Our starting design is a nanobody set against a bacterial DUF559 domain-containing protein. It sits on the target's last helix, the short tail beyond it and a neighboring loop. Nothing here rests on a binding experiment: every structure and every effect is a prediction.

The target sequence: MANEDEISRQTREMLIENARRMRKTPTAAEALLWELLRAKQLMGFKFRRQHIIRTFIVDFYCPACKLVVEIDGPIHKRQMDYDREREANLCAMGYQILRFSNQAVINDIGDVISKISSALFKIWVAKIS

The starting nanobody: QVQLQESGGGLVQAGGSLRLSCAASAANFSSYGMGWYRQAPGKERAAAAAAVFGDYTEAADSVKGRFTISRDNAKNTVYLQMNSLKPEDTAVYYCAARRPDNLDLAYWGQGTQVTVSS

Predicted complex (target, then binder):
């Protein structure tokens, strides 16, 4: 059987492969939002897409702010429980998470961008010292 | 390196107005978030009284509706319009700049005194 280093390495390799595949095959909502986040065009902040945090792949991530942005699609009940546990783990690690429906991104992208920008700004303001 | 110089402070009667300016010597001024911070006598520097980053602005609840921050990227300048001033607004006002790629590093001006008399 594989030792802990082998199992951990195999899990990491699978996460990397999955992240690469997801970047190449974005949903319509993911593609639309990425076009507005990429190249530091939102307030000069860098975002990454399909980024690995520990054992999770997150849709969009701003390293400077530890801000995760997620687009929720339709999911089965089992996947809803996984998503709640995942969000709780990310919050426990100190990440802030914004979640939007596919419909919000597709139909109300201006509001989505406004909410992301407001979150970035509030984090920036909180860095007083 | 960013150098910031505040101006426009002074003595004003309660209810009056002042406009502070902060001139920046910075490459890529538009890439910085800018804020006005204040330090009242005998106190530590408070959270931002007002801040601007890109097109987004915010003012602290204690000054909301009275203070308005703005910026002119062509002139490398940020402004603080202060109306309906109260004695509790008396403080040294500092301009600060932060980049989005390093939120732990801020550049500060030398400060300008605002004194609001009864």
């Amino acid at each position: 059987m594989a030792n802990e280093d082998e199992i951990s390495r195999q899990t990491r390799e699978m996460l990397i492969e999955n992240a690469r595949r997801m970047r190449k095959t974005p949903t319509a909502a993911e593609a639309l939002l990425w076009e507005l986040l990429r190249a530091k065009q939102l307030m000069g902040f860098k975002f990454r897409r399909q980024h690995i945090i520990r054992t999770f792949i997150v849709d969009f991530y701003c390293p400077a702010c530890k801000l995760v942005v997620e687009i929720d699609g339709p999911i089965h009940k089992r996947q809803m429980d996984y998503d709640r546990e995942r969000e709780a783990n990310l919050c426990a690690m100190g990440y802030q998470i914004l979640r939007f429906s596919n419909q919000a991104v597709i139909n109300d992208i201006g509001d989505v961008i406004s909410k992301i920008s407001s979150a970035l700004f509030k984090i920036w303001v909180a860095k007083i010292s | 390196q960013v150098q910031l110089q505040e101006s426009g402070g002074g003595l004003v009667q309660a209810g009056g107005s002042l406009r502070l300016s902060c001139a920046a010597s910075a490459a890529n001024f538009s890439s910085y978030g800018m804020g006005w911070y204040r330090q009242a006598p005998g106190k530590e520097r408070a959270a931002a009284a007002a801040a601007v980053f890109g097109d987004y602005t915010e003012a602290a609840d204690s000054v909301k509706g009275r203070f308005t921050i703005s910026r002119d990227n062509a002139k490398n300048t940020v402004y603080l319009q202060m109306n309906s001033l109260k004695p509790e607004d008396t403080a040294v006002y500092y301009c600060a700049a932060r980049r989005p790629d390093n939120l732990d590093l801020a550049y500060w001006g030398q400060g300008t005194q605002v004194t609001v008399s009864s």

We number residues sequentially along each chain, without an antibody numbering scheme. On the target, the helix presents Phe121, Trp124 and Val125, the tail carries Lys127 and Ile128, and the loop supplies Met43, Gly44 and Phe45.

The nanobody covers the helix and loop with Ala51, Phe53, Tyr56 and Glu58 from CDR2. From CDR3, Pro100 meets the loop, Leu103 lies against Phe45, Trp124 and Lys127, Arg98 hydrogen-bonds to the tail's backbone, and Asp104 forms a salt bridge with Lys127. Framework residues Tyr37 and Ala48 touch Ile128 and Val125, respectively.

We edit only the nanobody, and compare each mutant with the baseline, the best design up to that point.

## Mutant 1: position 51

We begin with Ala51 to Tyr, in CDR2, and predicted binding stays about the same. The alanine rests against the target's Phe121 and Trp124, and the tyrosine keeps both while reaching Met43. Nearby, the nanobody's Tyr37 gains Trp124, but its Phe53 gives up Phe45 and Trp124 for Gly44. The larger ring seems to redistribute contact without a net benefit, so alanine stays.

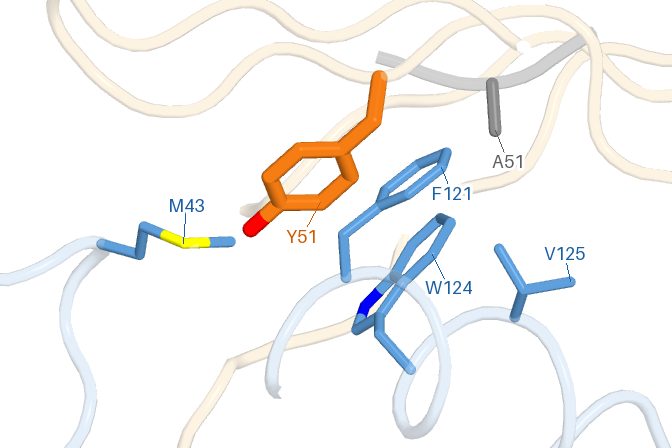
Ala51 to Tyr beside Met43, Phe121 and Trp124, with the old side chain in gray, the new one in orange and target residues in blue. In every panel, a dashed line is a polar contact in that particular model; the discussion ignores those that don't recur across predictions.

## Mutant 2: position 98

Next is Arg98 to Tyr, in CDR3, which gives a poorer predicted binder. Arginine lies along the target's Trp124 and Lys127 and hydrogen-bonds to the backbone of Lys127 and Ile128. The mutant cannot be placed reliably, so we have no new contacts to read. Presumably a rigid ring cannot replace a flexible side chain tipped with several hydrogen-bond donors.

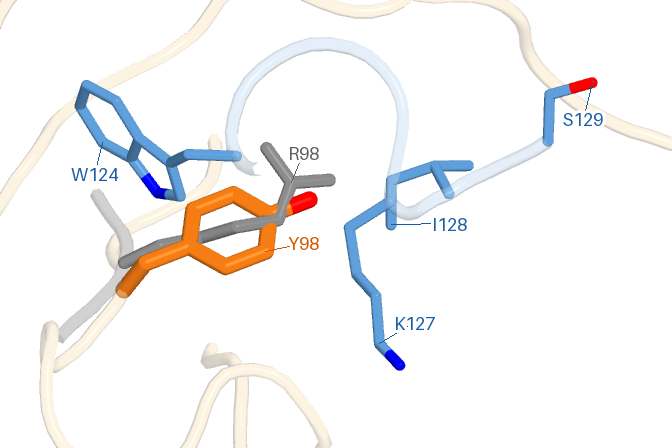
Arg98 to Tyr, shown with the target's Trp124, Lys127 and Ile128.

## Mutant 3: position 33

Gly33 to Met, in CDR1, makes no real difference to the modelled interface. Glycine only grazes the target's Trp124, whereas methionine settles against it. Meanwhile the nanobody's Phe53 loses the target's Phe45, which may cancel the gain. We keep the glycine.

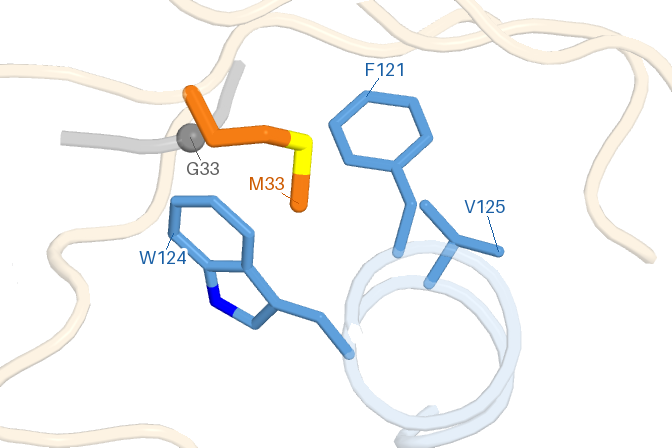
Gly33 to Met near the target's Phe121, Trp124 and Val125.

## Mutant 4: positions 53 and 58

Here we combine Phe53 to Tyr with Glu58 to Gly, and the pair is predicted to destabilize the complex. In the baseline, Phe53 nestles among the target's Met43, Phe45 and Trp124, while Glu58 leans on Phe121. No dependable arrangement emerges for the mutant. A hydroxyl may be unwelcome in that oily cluster, or glycine may loosen the strand, but we cannot separate the two.

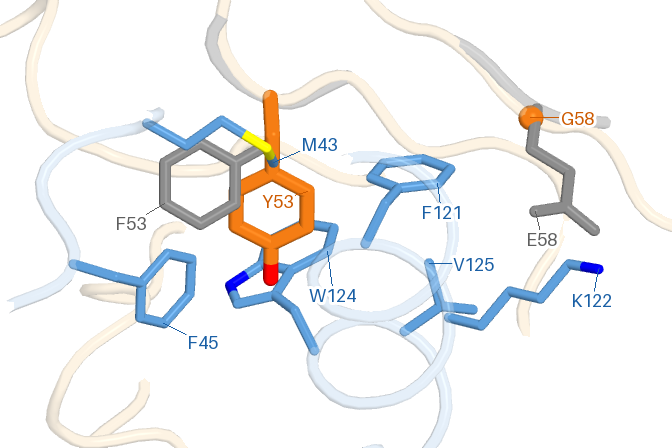
Phe53 to Tyr and Glu58 to Gly, laid onto the baseline's pose, with the target's Met43, Phe45, Phe121 and Trp124.

## Mutant 5: position 56

With Tyr56 to Asn, in CDR2, the predicted complex is about as stable as before. Tyrosine spans the target's Met43, Ser117 and Phe121, and the smaller asparagine retains only Phe121. Elsewhere, the nanobody's Ala51 leaves Phe121 and its Arg98 lets go of Lys127, while its Tyr37 gains a hydrogen bond to the backbone of Ile128. The ring at 56 appears dispensable, though removing it earns nothing.

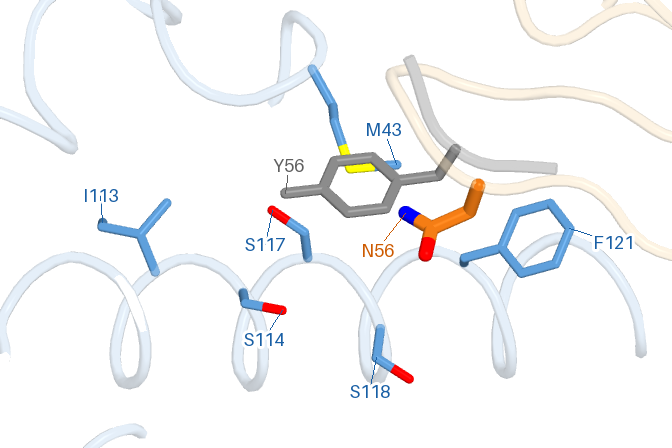
Tyr56 to Asn alongside the target's Met43, Ser117 and Phe121.

## Mutant 6: positions 56 and 103

Now take Tyr56 to Asn together with Leu103 to Asp: the modelled interface deteriorates. The mutant's position on the target is uncertain, but we have just seen that Asn56 alone is tolerated, which points to the aspartate. Leu103 normally fits against the target's Phe45, Trp124 and Lys127. Even with a lysine nearby, taking a carboxylate out of water to sit beside aromatic rings is probably costly.

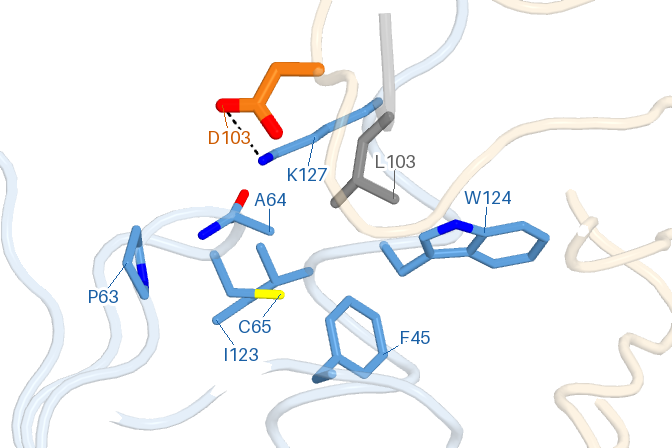
Leu103 to Asp among the target's Phe45, Ala64, Trp124 and Lys127.

## Mutant 7: position 56

Tyr56 to Leu leaves predicted binding essentially unchanged. Leucine holds on to the target's Met43 but drops Ser117 and Phe121, and the nanobody's Phe53 loses Phe45. Since both a polar and an aliphatic replacement are tolerated, this position looks forgiving. The baseline keeps its tyrosine.

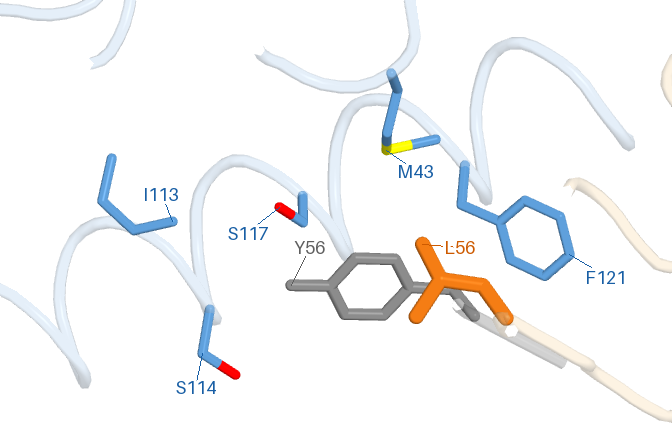
Tyr56 to Leu next to the target's Met43, Ser117 and Phe121.

## Mutant 8: positions 33 and 98

Pairing Gly33 to Val with Arg98 to Trp is predicted to diminish binding. Both original residues lie by the target's Trp124, the glycine only just, and the arginine also holds the tail. The mutant settles into no trustworthy orientation. A second aromatic at 98 faring poorly fits the idea that arginine's reach and hydrogen bonding matter, although the branched valine could share the blame.

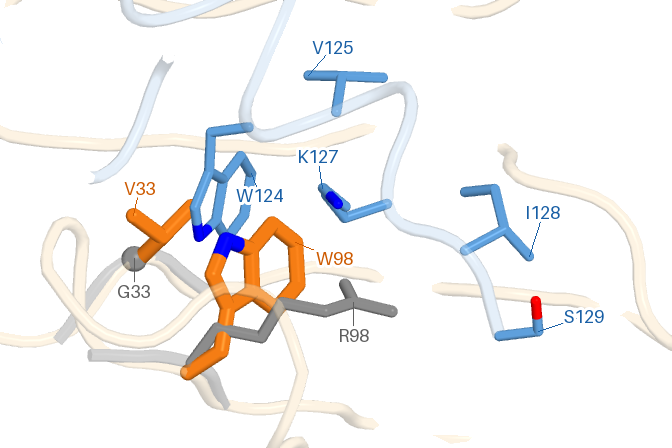
Arg98 to Trp and Gly33 to Val, laid onto the baseline's pose, with the target's Trp124, Lys127 and Ile128.

## Mutant 9: position 58

For Glu58 to Ala, the prediction hardly moves. Alanine still touches the target's Phe121, suggesting that this contact needs neither length nor charge. The nanobody's Tyr37 gains a hydrogen bond to the backbone of Ile128, while its Ala51 loses Phe121 and its Arg98 loses both Trp124 and the bond to Lys127. The starting design remains our baseline.

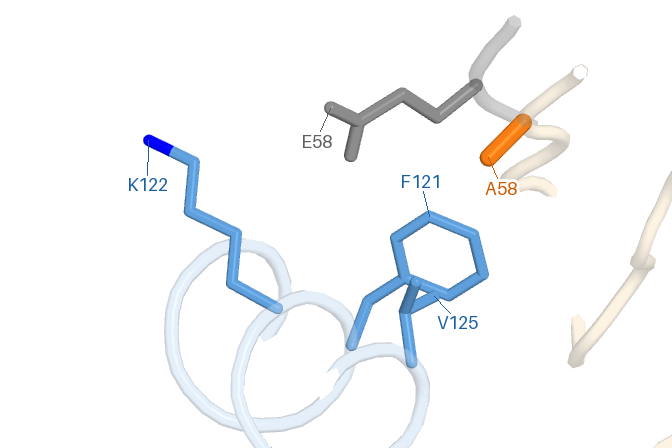
Glu58 to Ala by the target's Phe121, Lys122 and Val125.

## Mutant 10: position 52

Val52 to Ala, in CDR2, yields a better predicted binder. Valine only brushes the target's Phe121, and alanine makes no lasting contact at all, so the contacts do not explain the gain. Sitting between Ala51 and Phe53, this residue may influence how its neighbors are presented. Ala52 goes into the baseline.

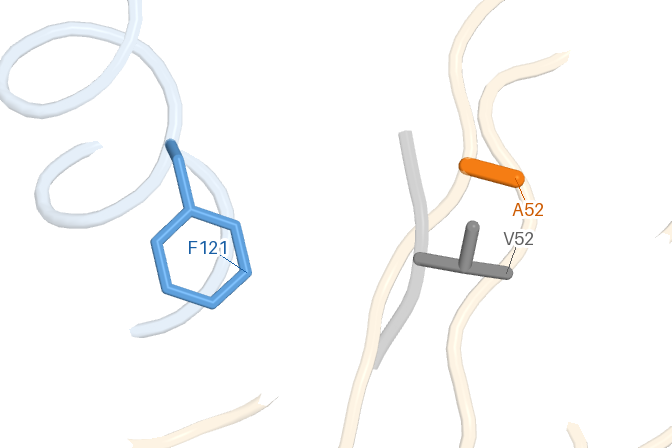
Val52 to Ala, shown with the target's Phe121.

## Mutant 11: positions 53 and 58

When we make Phe53 to Tyr along with Glu58 to Gln, the modelled interface deteriorates. Tyrosine keeps the target's Met43, Phe45 and Trp124, adds Phe121, and hydrogen-bonds to the backbone of Met43. Glutamine touches Phe121 just as glutamate does. So the contacts look richer, yet the design fares worse.

Both mutants carrying Tyr53 lose ground, while position 58 tolerates alanine. That casts suspicion on the hydroxyl, whose new bond may not repay its burial, but we never see that edit alone.

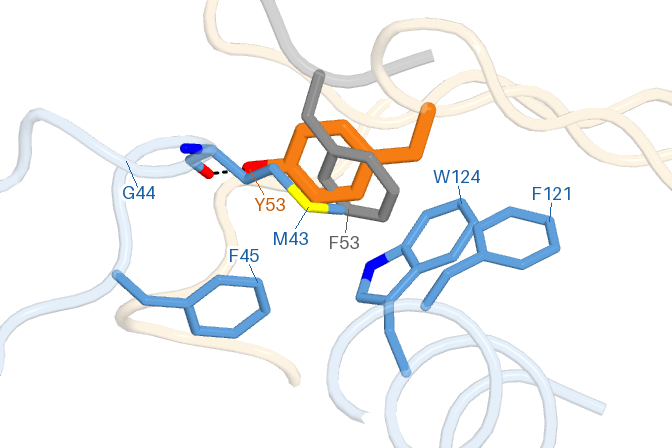
Phe53 to Tyr amid the target's Met43, Phe45, Phe121 and Trp124.

## Mutant 12: positions 100 and 105

Two CDR3 edits, Pro100 to Asn and Leu105 to Thr, are together predicted to stabilize the complex. Proline touches the target's Gly44 and Phe45, and asparagine keeps only Gly44. Neither residue at 105 stays in contact with the target. Elsewhere, the nanobody's Phe53 gains Phe121, and its Trp108 loses a contact with Ile128.

Releasing proline's backbone constraint may let CDR3 settle differently, or threonine may suit its surroundings better. We cannot assign the credit, and both edits carry forward.

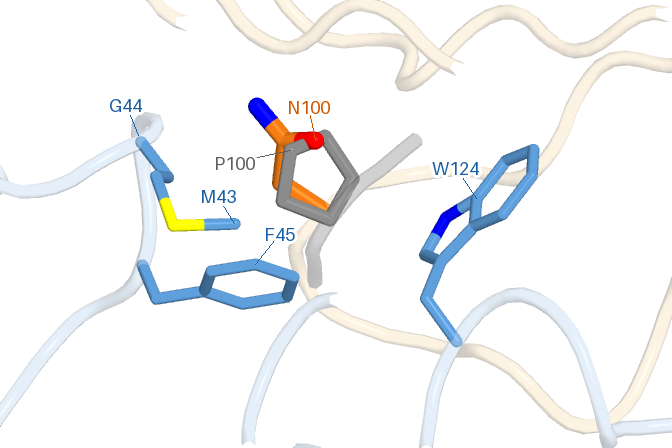
Pro100 to Asn near the target's Met43, Gly44 and Phe45.

## Mutant 13: positions 33 and 103

Gly33 to Ser with Leu103 to Arg makes a poorer predicted binder. Serine skims the target's Trp124 much as glycine does. Leucine, however, lies against Phe45, Ala64, Trp124 and Lys127 in this baseline, and arginine holds none of them. The nanobody's Ala51 also loses Trp124, and its Asn100 loses Gly44.

The serine may contribute, but the contacts suggest position 103. As with aspartate, a charge seems ill suited to this largely nonpolar spot.

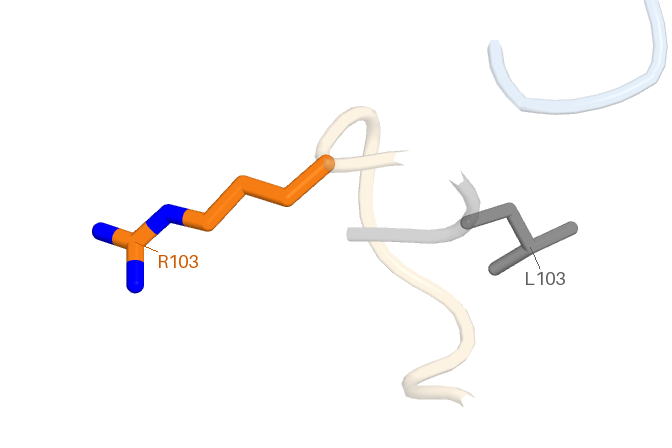
Leu103 to Arg, with the baseline nanobody laid onto the new pose and no target residue close enough to draw.

## Mutant 14: positions 53 and 104

Phe53 to His plus Asp104 to Ile is predicted to diminish binding sharply. In the baseline, Phe53 gathers the target's Met43, Phe45, Phe121 and Trp124, and Asp104 pairs with Lys127. The mutant has no credible placement to inspect. Histidine is smaller and more polar than phenylalanine, and isoleucine cannot form a salt bridge, so either edit, or both, could account for the large drop.

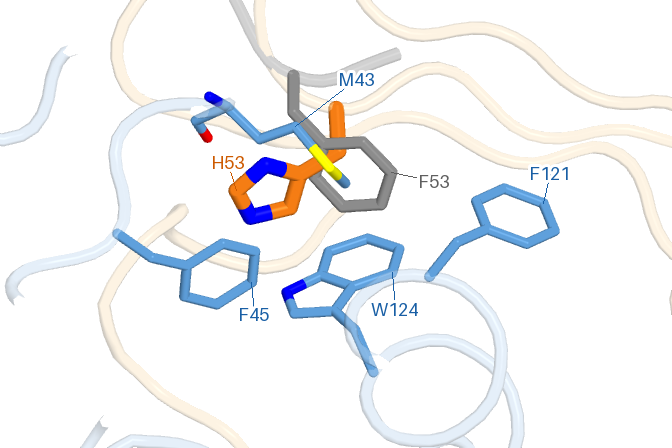
Phe53 to His, shown with the target's Met43, Phe45, Phe121 and Trp124.

## Mutant 15: positions 28 and 52

With Asn28 to Thr in CDR1 and Ala52 to Ile in CDR2, the modelled interface improves, and we keep both. Neither position maintains contact with the target, before or after. What appears is a hydrogen bond from the nanobody's Glu58 to the target's Ser118, perhaps through a shift in CDR2.

We cannot say which edit is responsible. But with isoleucine now at 52, the earlier gain from alanine does not establish a rule that smaller is better there.

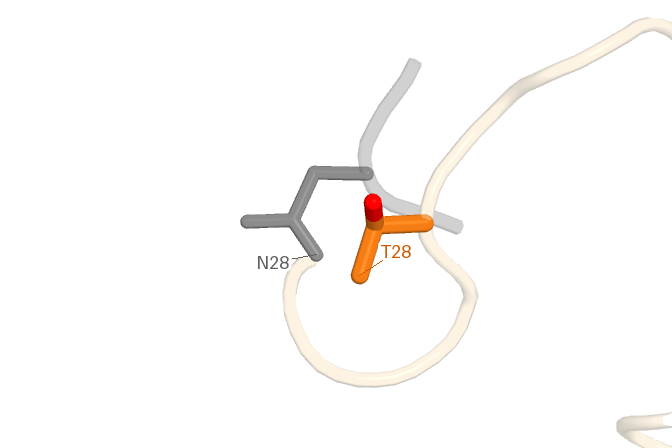
Asn28 to Thr, with no target residue near enough to be drawn.

## The resulting design

That mutant is our best overall, a far better predicted binder than the start, with a confidently modelled interface.

Its sequence: QVQLQESGGGLVQAGGSLRLSCAASAATFSSYGMGWYRQAPGKERAAAAAAIFGDYTEAADSVKGRFTISRDNAKNTVYLQMNSLKPEDTAVYYCAARRNDNLDTAYWGQGTQVTVSS

The net edits are Asn28 to Thr, Val52 to Ile, Pro100 to Asn and Leu105 to Thr. Of these, only Asn100 touches the target, and it now hydrogen-bonds to the backbone of Gly44. The nanobody's Tyr37 bonds to the backbone of Val125, and its Arg98 to that of Trp124 and Lys127.

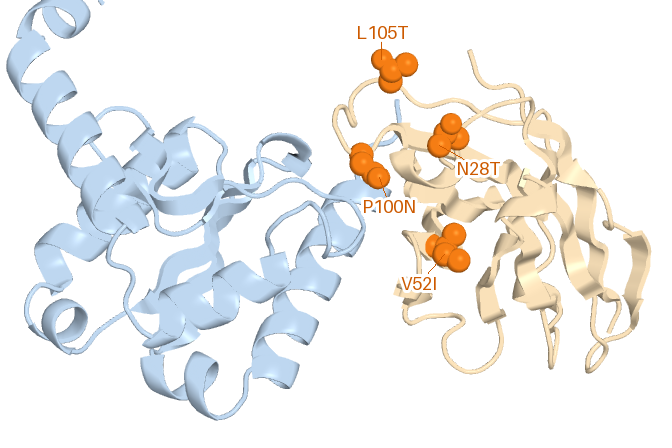
The whole final complex, with the target in pale blue, the nanobody in pale orange and side chains that differ from the start as orange spheres.

So what does this target want? The predictions favor nonpolar cover for its Met43, Phe45, Phe121 and Trp124, with a phenylalanine at nanobody position 53 and a leucine at 103. Around that core they favor polar partners: Arg98 for the backbone where the helix ends, Asp104 for Lys127, and, in the final design, Asn100 for Gly44 and Glu58 for Ser118. Some of this support comes only from paired edits.

The predictions argue against aromatics at 98, charges at 103 and, more tentatively, polar rings at 53 or losing the salt bridge at 104. Extra bulk at 33 or 51 brings no predicted benefit, and 56 is permissive. What they favor is keeping the central contacts intact and varying the residues that border and support them.